# Editing a minibinder against a pyruvate dehydrogenase lipoyl-binding domain

The target is the lipoyl-binding domain of the dihydrolipoyllysine-residue acetyltransferase component of the Bos taurus pyruvate dehydrogenase complex.

Target sequence: HMQVLLPALSPTMTMGTVQRWEKKVGEKLNEGDLLAEIETDKATIGFEVQEEGYLAKILIPEGTRDVPLGTPLCIIV

Starting binder: SEAEERFRAYAEYQAEFFRKRIELAKSASAEKLDKYEKKMKARLAQFEKYAEELGMEEFLGEIEDLQEEFEKEVKKRRKELAQ

The two are predicted to dock like this:
Amino acid sequence: HMQVLLPALSPTMTMGTVQRWEKKVGEKLNEGDLLAEIETDKATIGFEVQEEGYLAKILIPEGTRDVPLGTPLCIIV
Amino acid sequence: SEAEERFRAYAEYQAEFFRKRIELAKSASAEKLDKYEKKMKARLAQFEKYAEELGMEEFLGEIEDLQEEFEKEVKKRRKELAQ
Repeated sequence: HMQVLLPALSPTMTMGTVQRWEKKVGEKLNEGDLLAEIETDKATIGFEVQEEGYLAKILIPEGTRDVPLGTPLCIIV
Repeated sequence: SEAEERFRAYAEYQAEFFRKRIELAKSASAEKLDKYEKKMKARLAQFEKYAEELGMEEFLGEIEDLQEEFEKEVKKRRKELAQ
């Protein structure tokens, strides 16, 4: 399995808020699927799935504020 | 600088997104190619805007090269689909 980390979605971002998860645990993930909406200092950005698999676990619940870059958000198997 | 380091992290993430779409275009349906082109154009425009705003135009070269490569791959794939 693989951890999905919060990447630098904006060039001035140091942290983000996980506004909403668009996938549920157990759901199949295809490349390009919307995984979560992340609020940054510039805008709310749709974070897309880059790896195919299944969403095994959400590590950062929706509504969590001030999540640093590099924080594991979820696990994909 | 710290600003350059942050922009570099953003640029690396975007470059990864672009490289993935170049690879995906090789086997994409026509509908997916249209979707990818729209996403790539929007991301390029946003990247260029941020680079200009923050004085980071030195990072534009790689992203613009990847966009050009993507456009070439889309053209090739569309020709394959038309046959």

All structures and binding outcomes here are computed rather than measured.

## Round 1: E16K, Y50D, L54M, E58F

Per the model, these edits probably lower affinity. On binder helix 2, Asp50 still meets target Pro11, and Met54 covers target Pro11 and Thr12 as leucine does. Binder positions 16 and 58 make no lasting contact either way, so the contacts do not explain the decline.

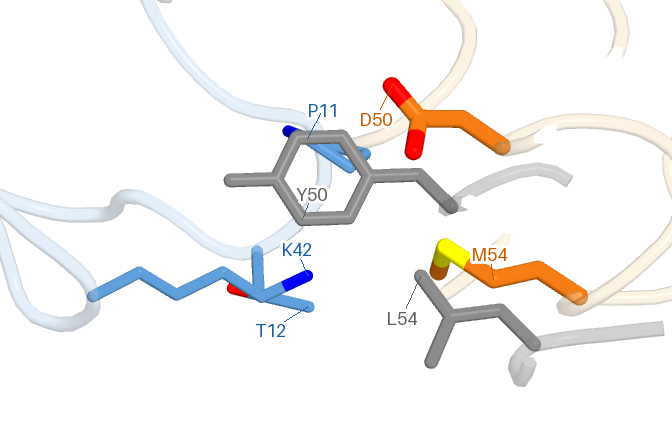
L54M and Y50D beside target Pro11, Thr12 and Lys42, with old side chains gray, new ones orange and target residues blue. Each close-up shows one of several predicted models, with close polar atoms joined by dashes; the text counts only contacts that most of the models share.

## Round 2: R6M, K21 for Arg21 (R21K), K39T

This set is predicted to strengthen the interaction. On binder helix 1, Met6 rests on target Thr12 instead of Thr14, while Lys21 keeps the salt bridge to target Glu31 but drops the hydrogen bond to Gln50. Binder position 39 gives up its bridge to target Glu48, and the binder's Tyr36 gains a hydrogen bond to target Glu31. No single edit can be credited. This design becomes the parent sequence.

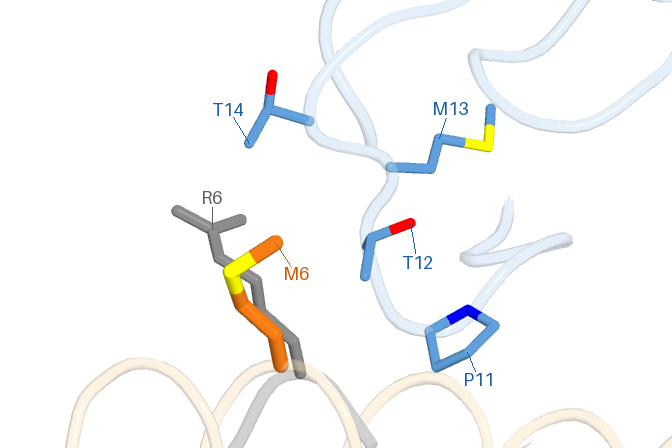
R6M beside target residues Pro11 to Thr14.

## Round 3: K20M, E23K, Y50D, L54H

The computed result is a probable wash, and the parent sequence stays. Binder Lys20 bonds to the target's Gln50 backbone and Glu51, whereas Met20 simply lies against Gln50. Binder Lys23 pairs with target Glu31 as binder Lys21 and Tyr36 lose their bonds to it, and binder His54 releases target Thr12. Gains and losses may cancel.

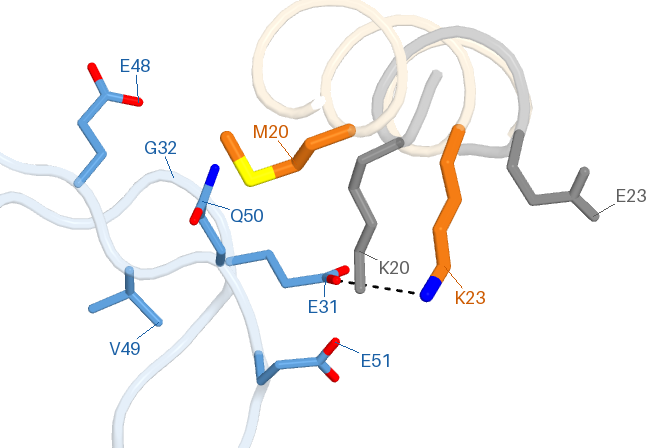
K20M and E23K near target Glu31, Gln50 and Glu51.

## Round 4: Y13M, F17S, K20Y, Y36R

With these edits, predicted binding is severely compromised. In the parent sequence, Tyr13 covers target Pro7 and Leu9, Phe17 meets target Gln50, and Tyr36 holds target Glu31. The variant cannot be placed reliably, perhaps because it loses all three rings.

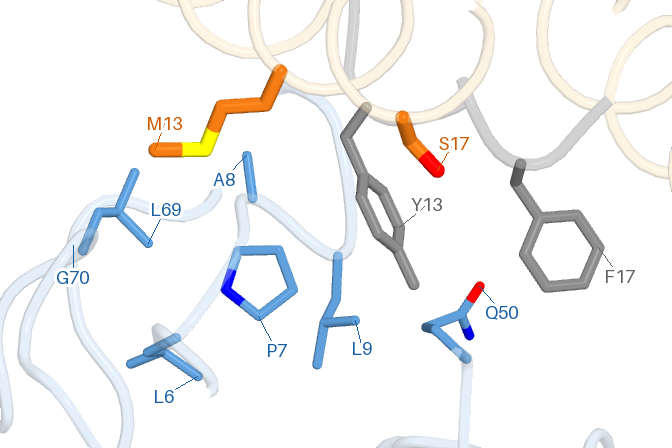
Y13M and F17S near target Pro7, Leu9 and Gln50.

## Round 5: F7L, Y10Q, Y36W

This binder is expected to bind far less avidly than the parent sequence. Binder Phe7 and Tyr10 normally cover the target loop from Ala8 to Pro11, and tryptophan lacks the hydroxyl of binder Tyr36. No dependable complex emerges. Aromatic faces suit proline, so losing those on helix 1 is a plausible cause.

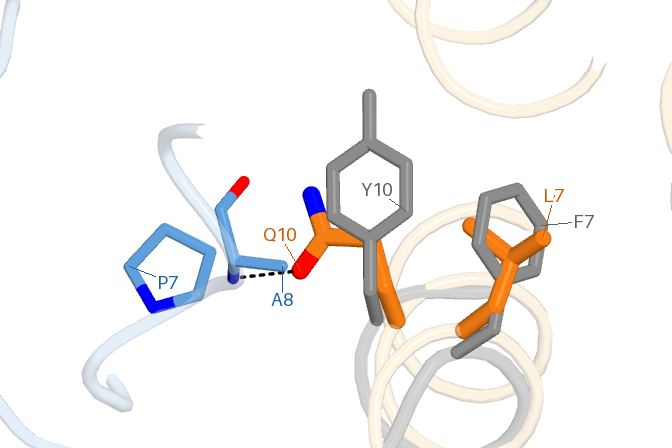
Y10Q and F7L near target Pro7 and Ala8, with the old binder laid onto the new pose.

## Round 6: K20M, K21Y, K75A

There is reason to expect weaker binding from these edits. Binder Met20 touches target Glu31 and Gln50, and binder Tyr21 hydrogen-bonds to target Glu48. However, target Glu31 loses its bonds to binder positions 21 and 36, which may leave its charge poorly compensated. Binder position 75 stays out of contact.

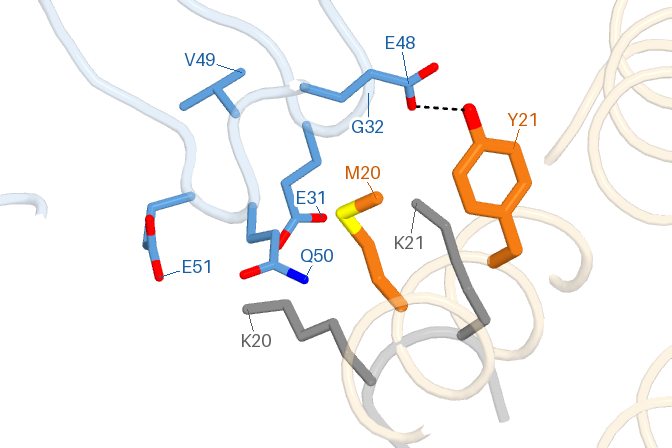
K20M and K21Y near target Glu31, Glu48 and Gln50.

## Round 7: M6R, K20M, L54H

Per the model, this combination probably lowers affinity sharply. Binder Arg6 only grazes the target's Thr12 loop, although binder His54 keeps leucine's contacts there. Binder Met20 settles on target Gly32 and Gln50, and the bridge from binder Lys21 to target Glu31 disappears. New hydrogen bonds elsewhere apparently fail to compensate.

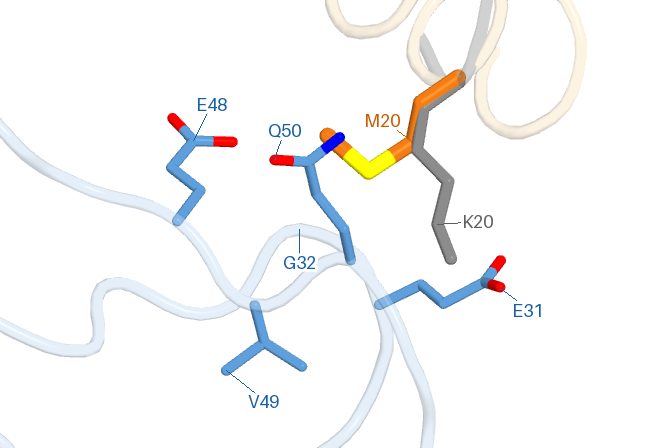
K20M near target Gly32 and Gln50, with the old binder laid onto the new pose.

## Round 8: F17K, K20Q, K35H

These edits greatly weaken the predicted interaction. They replace both the binder ring lying on target Gln50 and the lysine paired with target Glu51; binder Lys35 merely brushes target Gly32. The variant's placement is too uncertain for new contacts to be read.

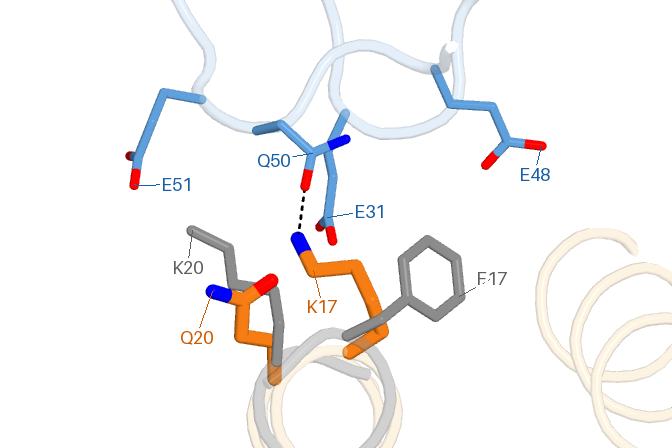
F17K and K20Q near target Gln50 and Glu51.

## Round 9: M6A, K20M, Y50D

The prediction is a probable impairment. Binder Ala6 seems too short to reach target Thr12. Binder Asp50 gains a salt bridge to target Lys42, but the bridges from binder positions 20 and 21 to target Glu51 and Glu31 are lost.

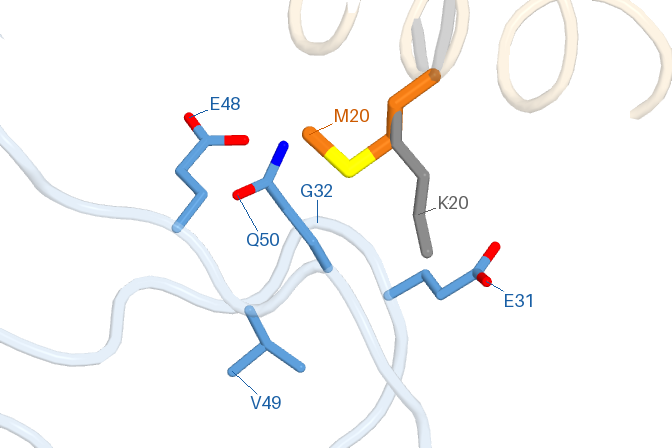
K20M near target Glu31, Gly32 and Gln50, with the old binder superposed on the new pose.

## Round 10: K21R, T39K, Y50D

If these edits were made, binding would be expected to suffer. Binder Arg21 regains its hydrogen bond to target Gln50, and binder Lys39 bridges target Glu31 and Glu48. Meanwhile, binder Tyr36 leaves target Glu31 and binder position 50 leaves target Lys42. Added salt bridges may count for little when water competes for the charges.

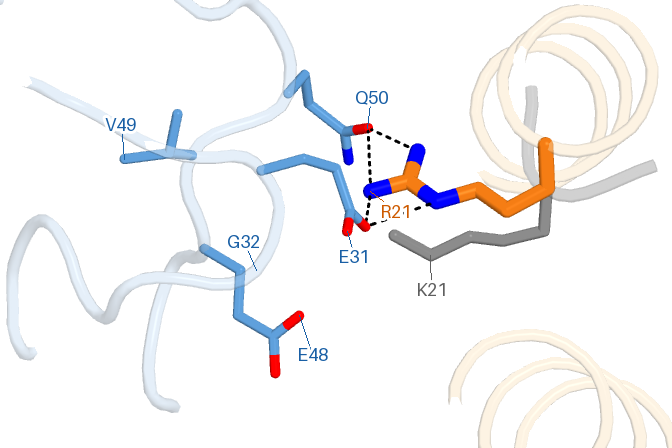
K21R near target Glu31, Glu48 and Gln50.

## Round 11: M6R, K35E, Y50D

As modelled, this variant should bind far less avidly than the parent sequence. Binder Arg6 skims the target loop that methionine rests against. Binder Glu35 makes no lasting contact and may repel nearby target Glu31, which loses its bonds to binder Lys21 and Tyr36.

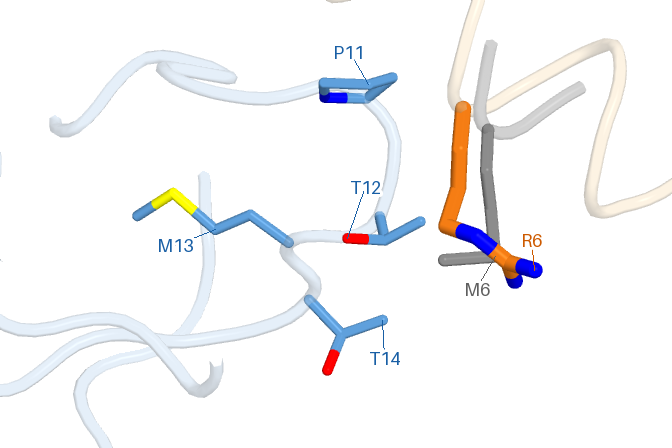
M6R beside target Pro11, Thr12, Met13 and Thr14.

## Round 12: M6R, K21R, Y50D, L54H

There is reason to expect much weaker binding here. Binder Arg6 shifts to target Thr14 and binder His54 keeps only target Pro11, so neither covers target Thr12. Binder Arg21 turns to target Glu48, and binder Tyr36 also leaves target Glu31. Both patches plausibly suffer.

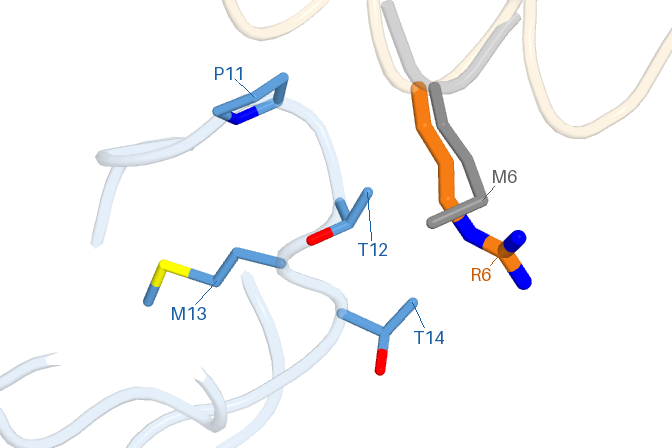
M6R next to the target segment from Pro11 to Thr14.

## Round 13: M6R, K20M, E52K

Per the model, these edits probably do not alter affinity, and they are not kept. Binder Arg6 trades contact with target Thr12 for a hydrogen bond to the target's Met13 backbone. Binder Met20 lies on target Gly32 and Gln50, while binder Lys52 has no steady partner. The contrast with round 7 suggests that L54H is costly, though E52K could also help.

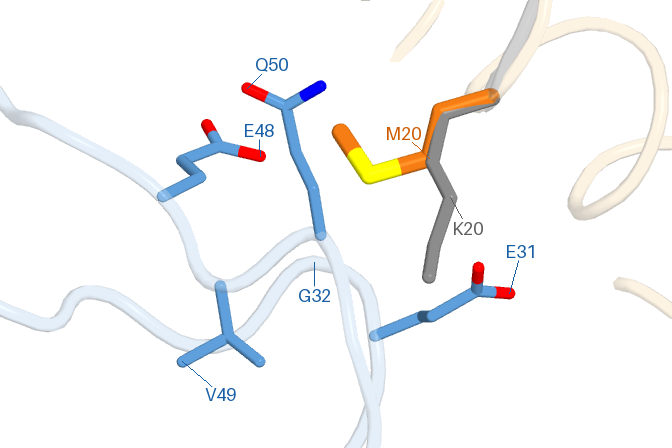
K20M near target Gly32 and Gln50, with the old binder overlaid on the new pose.

## Round 14: F17V, K20R, K32E, Y50D

This set weakens the modelled interaction by a wide margin. Binder Arg20 engages target Gln50 and Glu51 closely, but the smaller Val17 beside it hardly reaches the target. Target Glu31 loses its bonds to binder positions 21, 32 and 36, and the charge reversal at 32 may repel it.

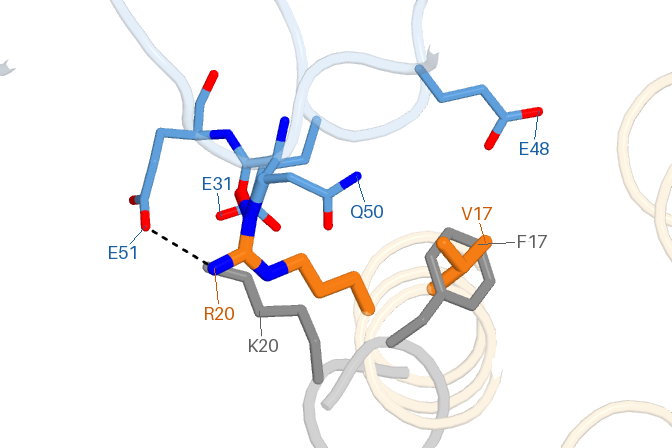
K20R and F17V near target Glu31, Gln50 and Glu51.

## Round 15: F17V, K20R, L54H

The prediction is a probable slight impairment. Binder Val17 still touches target Gln50, and binder Arg20 keeps the bridge to target Glu51. Binder His54 loses target Thr12, and binder Leu24 and Tyr36 leave target Glu31. The milder outcome suggests that K32E, Y50D or both drive much of the drop in round 14.

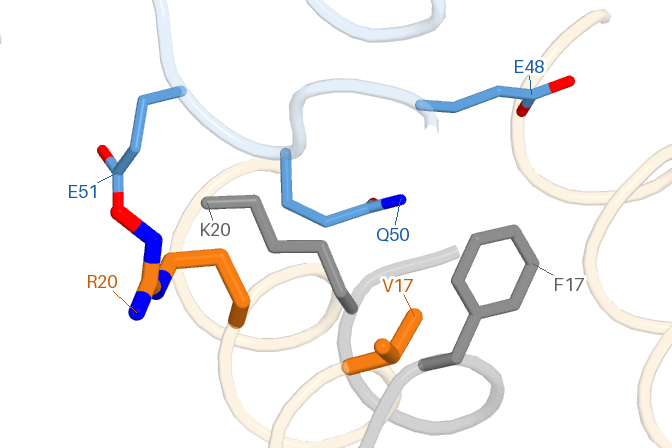
K20R and F17V beside target Glu48, Gln50 and Glu51.

## Round 16: M6R, K21Y, M40L, L54H

With these edits, computed binding is badly compromised. They alter the binder's Met6 and Leu54, both on target Thr12, and remove a charge paired with target Glu31; binder Met40 has no lasting contact. Without a reliable pose, the cause remains unresolved.

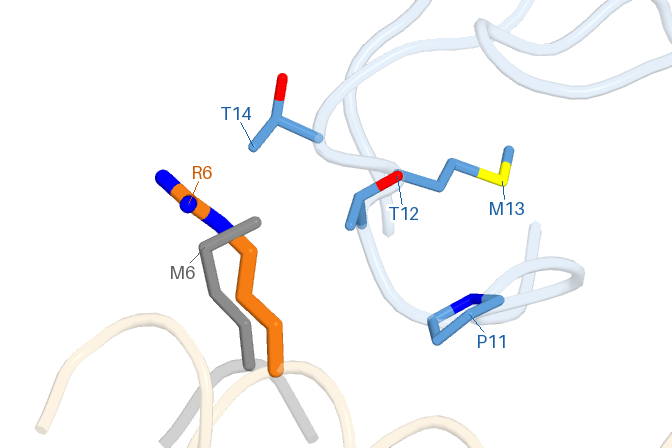
M6R near target Pro11 through Thr14.

## Round 17: Q14N, K20M, E23K, Y50D

This binder is expected to bind more avidly than the parent sequence. Binder Met20 spreads over target Glu31, Gly32 and Gln50, while binder Lys23 takes over from Lys21 in pairing with that glutamate. Binder Asp50 bridges target Lys42. Round 3 shares these three edits, so the difference lies in keeping binder Leu54, adding Q14N, or both, although position 14 makes no steady contact. All four edits are carried forward.

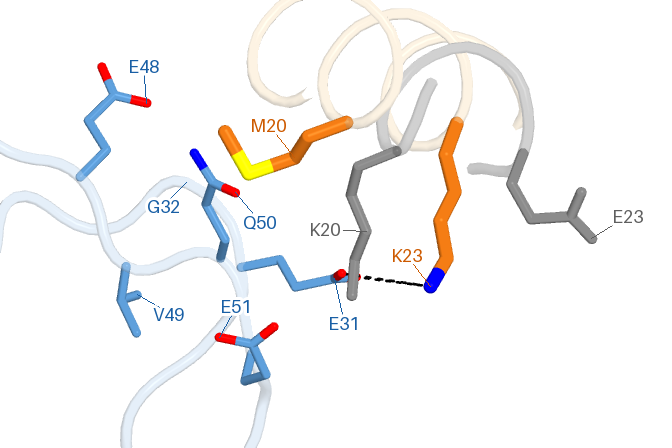
K20M and E23K beside target Glu31, Gly32 and Gln50.

## Round 18: E16V, F17V, K21Y

There is reason to expect stronger binding from this set. Binder Tyr21 replaces a salt bridge to target Glu48 with a hydrogen bond, and both new valines only brush target Gln50. Binder Tyr13 gains target Ala8, while binder Asp50 loses its bridge. Tyrosine may fare better than in rounds 6 and 16 because binder Lys23 now serves target Glu31, or because Val17 leaves it room. This design becomes the parent sequence.

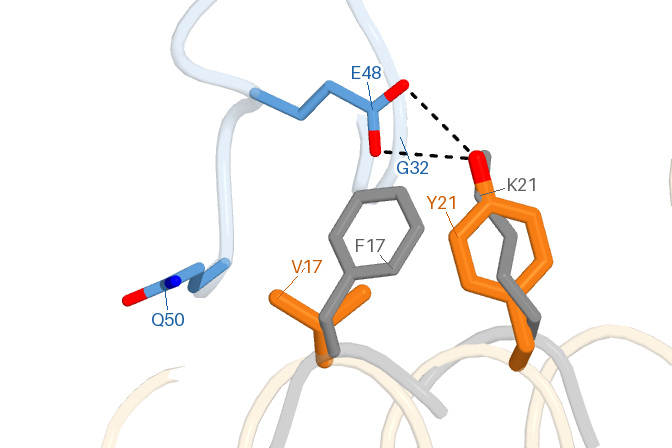
K21Y and F17V near target Gly32, Glu48 and Gln50.

## Round 19: V16E, M20R, K23E, K79A

Per the model, these edits probably lower affinity. Binder Arg20 exchanges methionine's broad packing for bonds to target Gln50 and Glu51. Binder Glu23 cannot pair with target Glu31, and although binder Lys32 steps in, binder Tyr21 loses its hydrogen bond. These losses may outweigh the new bonds. Binder Glu16 and Ala79 make no lasting contact.

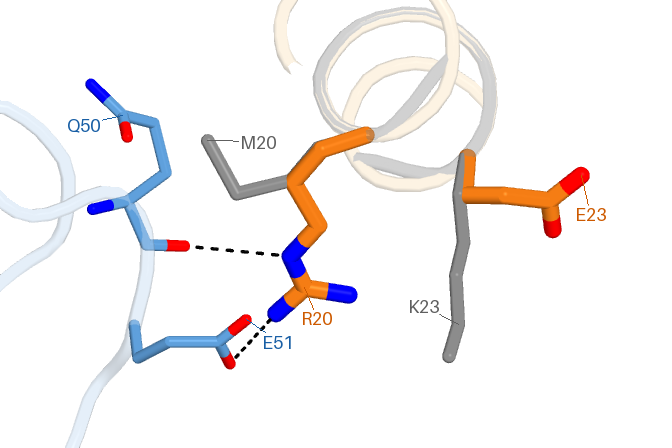
M20R and K23E near target Gln50 and Glu51, with the old binder laid onto the new pose.

## The final design

The best design comes from round 18 and carries R6M, Q14N, E16V, F17V, K20M, R21Y, E23K, K39T and Y50D. It is predicted to bind far better than the start, with a confidently modelled interface.

Final binder: SEAEEMFRAYAEYNAVVFRMYIKLAKSASAEKLDKYEKTMKARLAQFEKDAEELGMEEFLGEIEDLQEEFEKEVKKRRKELAQ

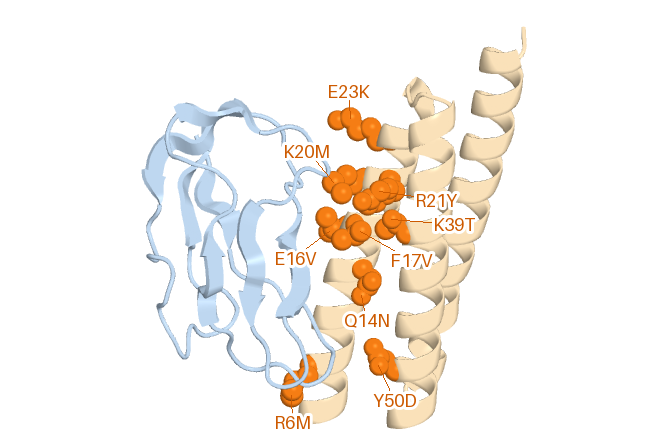
The final complex, with the target pale blue, the binder pale orange and side chains that differ from the start as orange spheres.

## What the target wants

The predictions favor aromatic and nonpolar cover for the target loop from Pro7 to Thr12, supplied by binder Met6, Phe7, Tyr10, Tyr13 and Leu54. Binder Asp50 also touches this loop, but appears in many poorer variants and has no demonstrated benefit of its own.

At the second patch, they favor a flexible, nonpolar binder Met20 across target Glu31, Gly32 and Gln50, together with positive binder Lys23 and nonpolar Leu24 against that glutamate. In this setting, binder Tyr21 offers a hydrogen bond to target Glu48.

The predictions disfavor sets that strip the rings from binder positions 7, 10 and 13, put arginine at 6 or histidine at 54, or place acids at 23, 32 or 35 near target Glu31. Because every round combines edits, each of these preferences is an inference.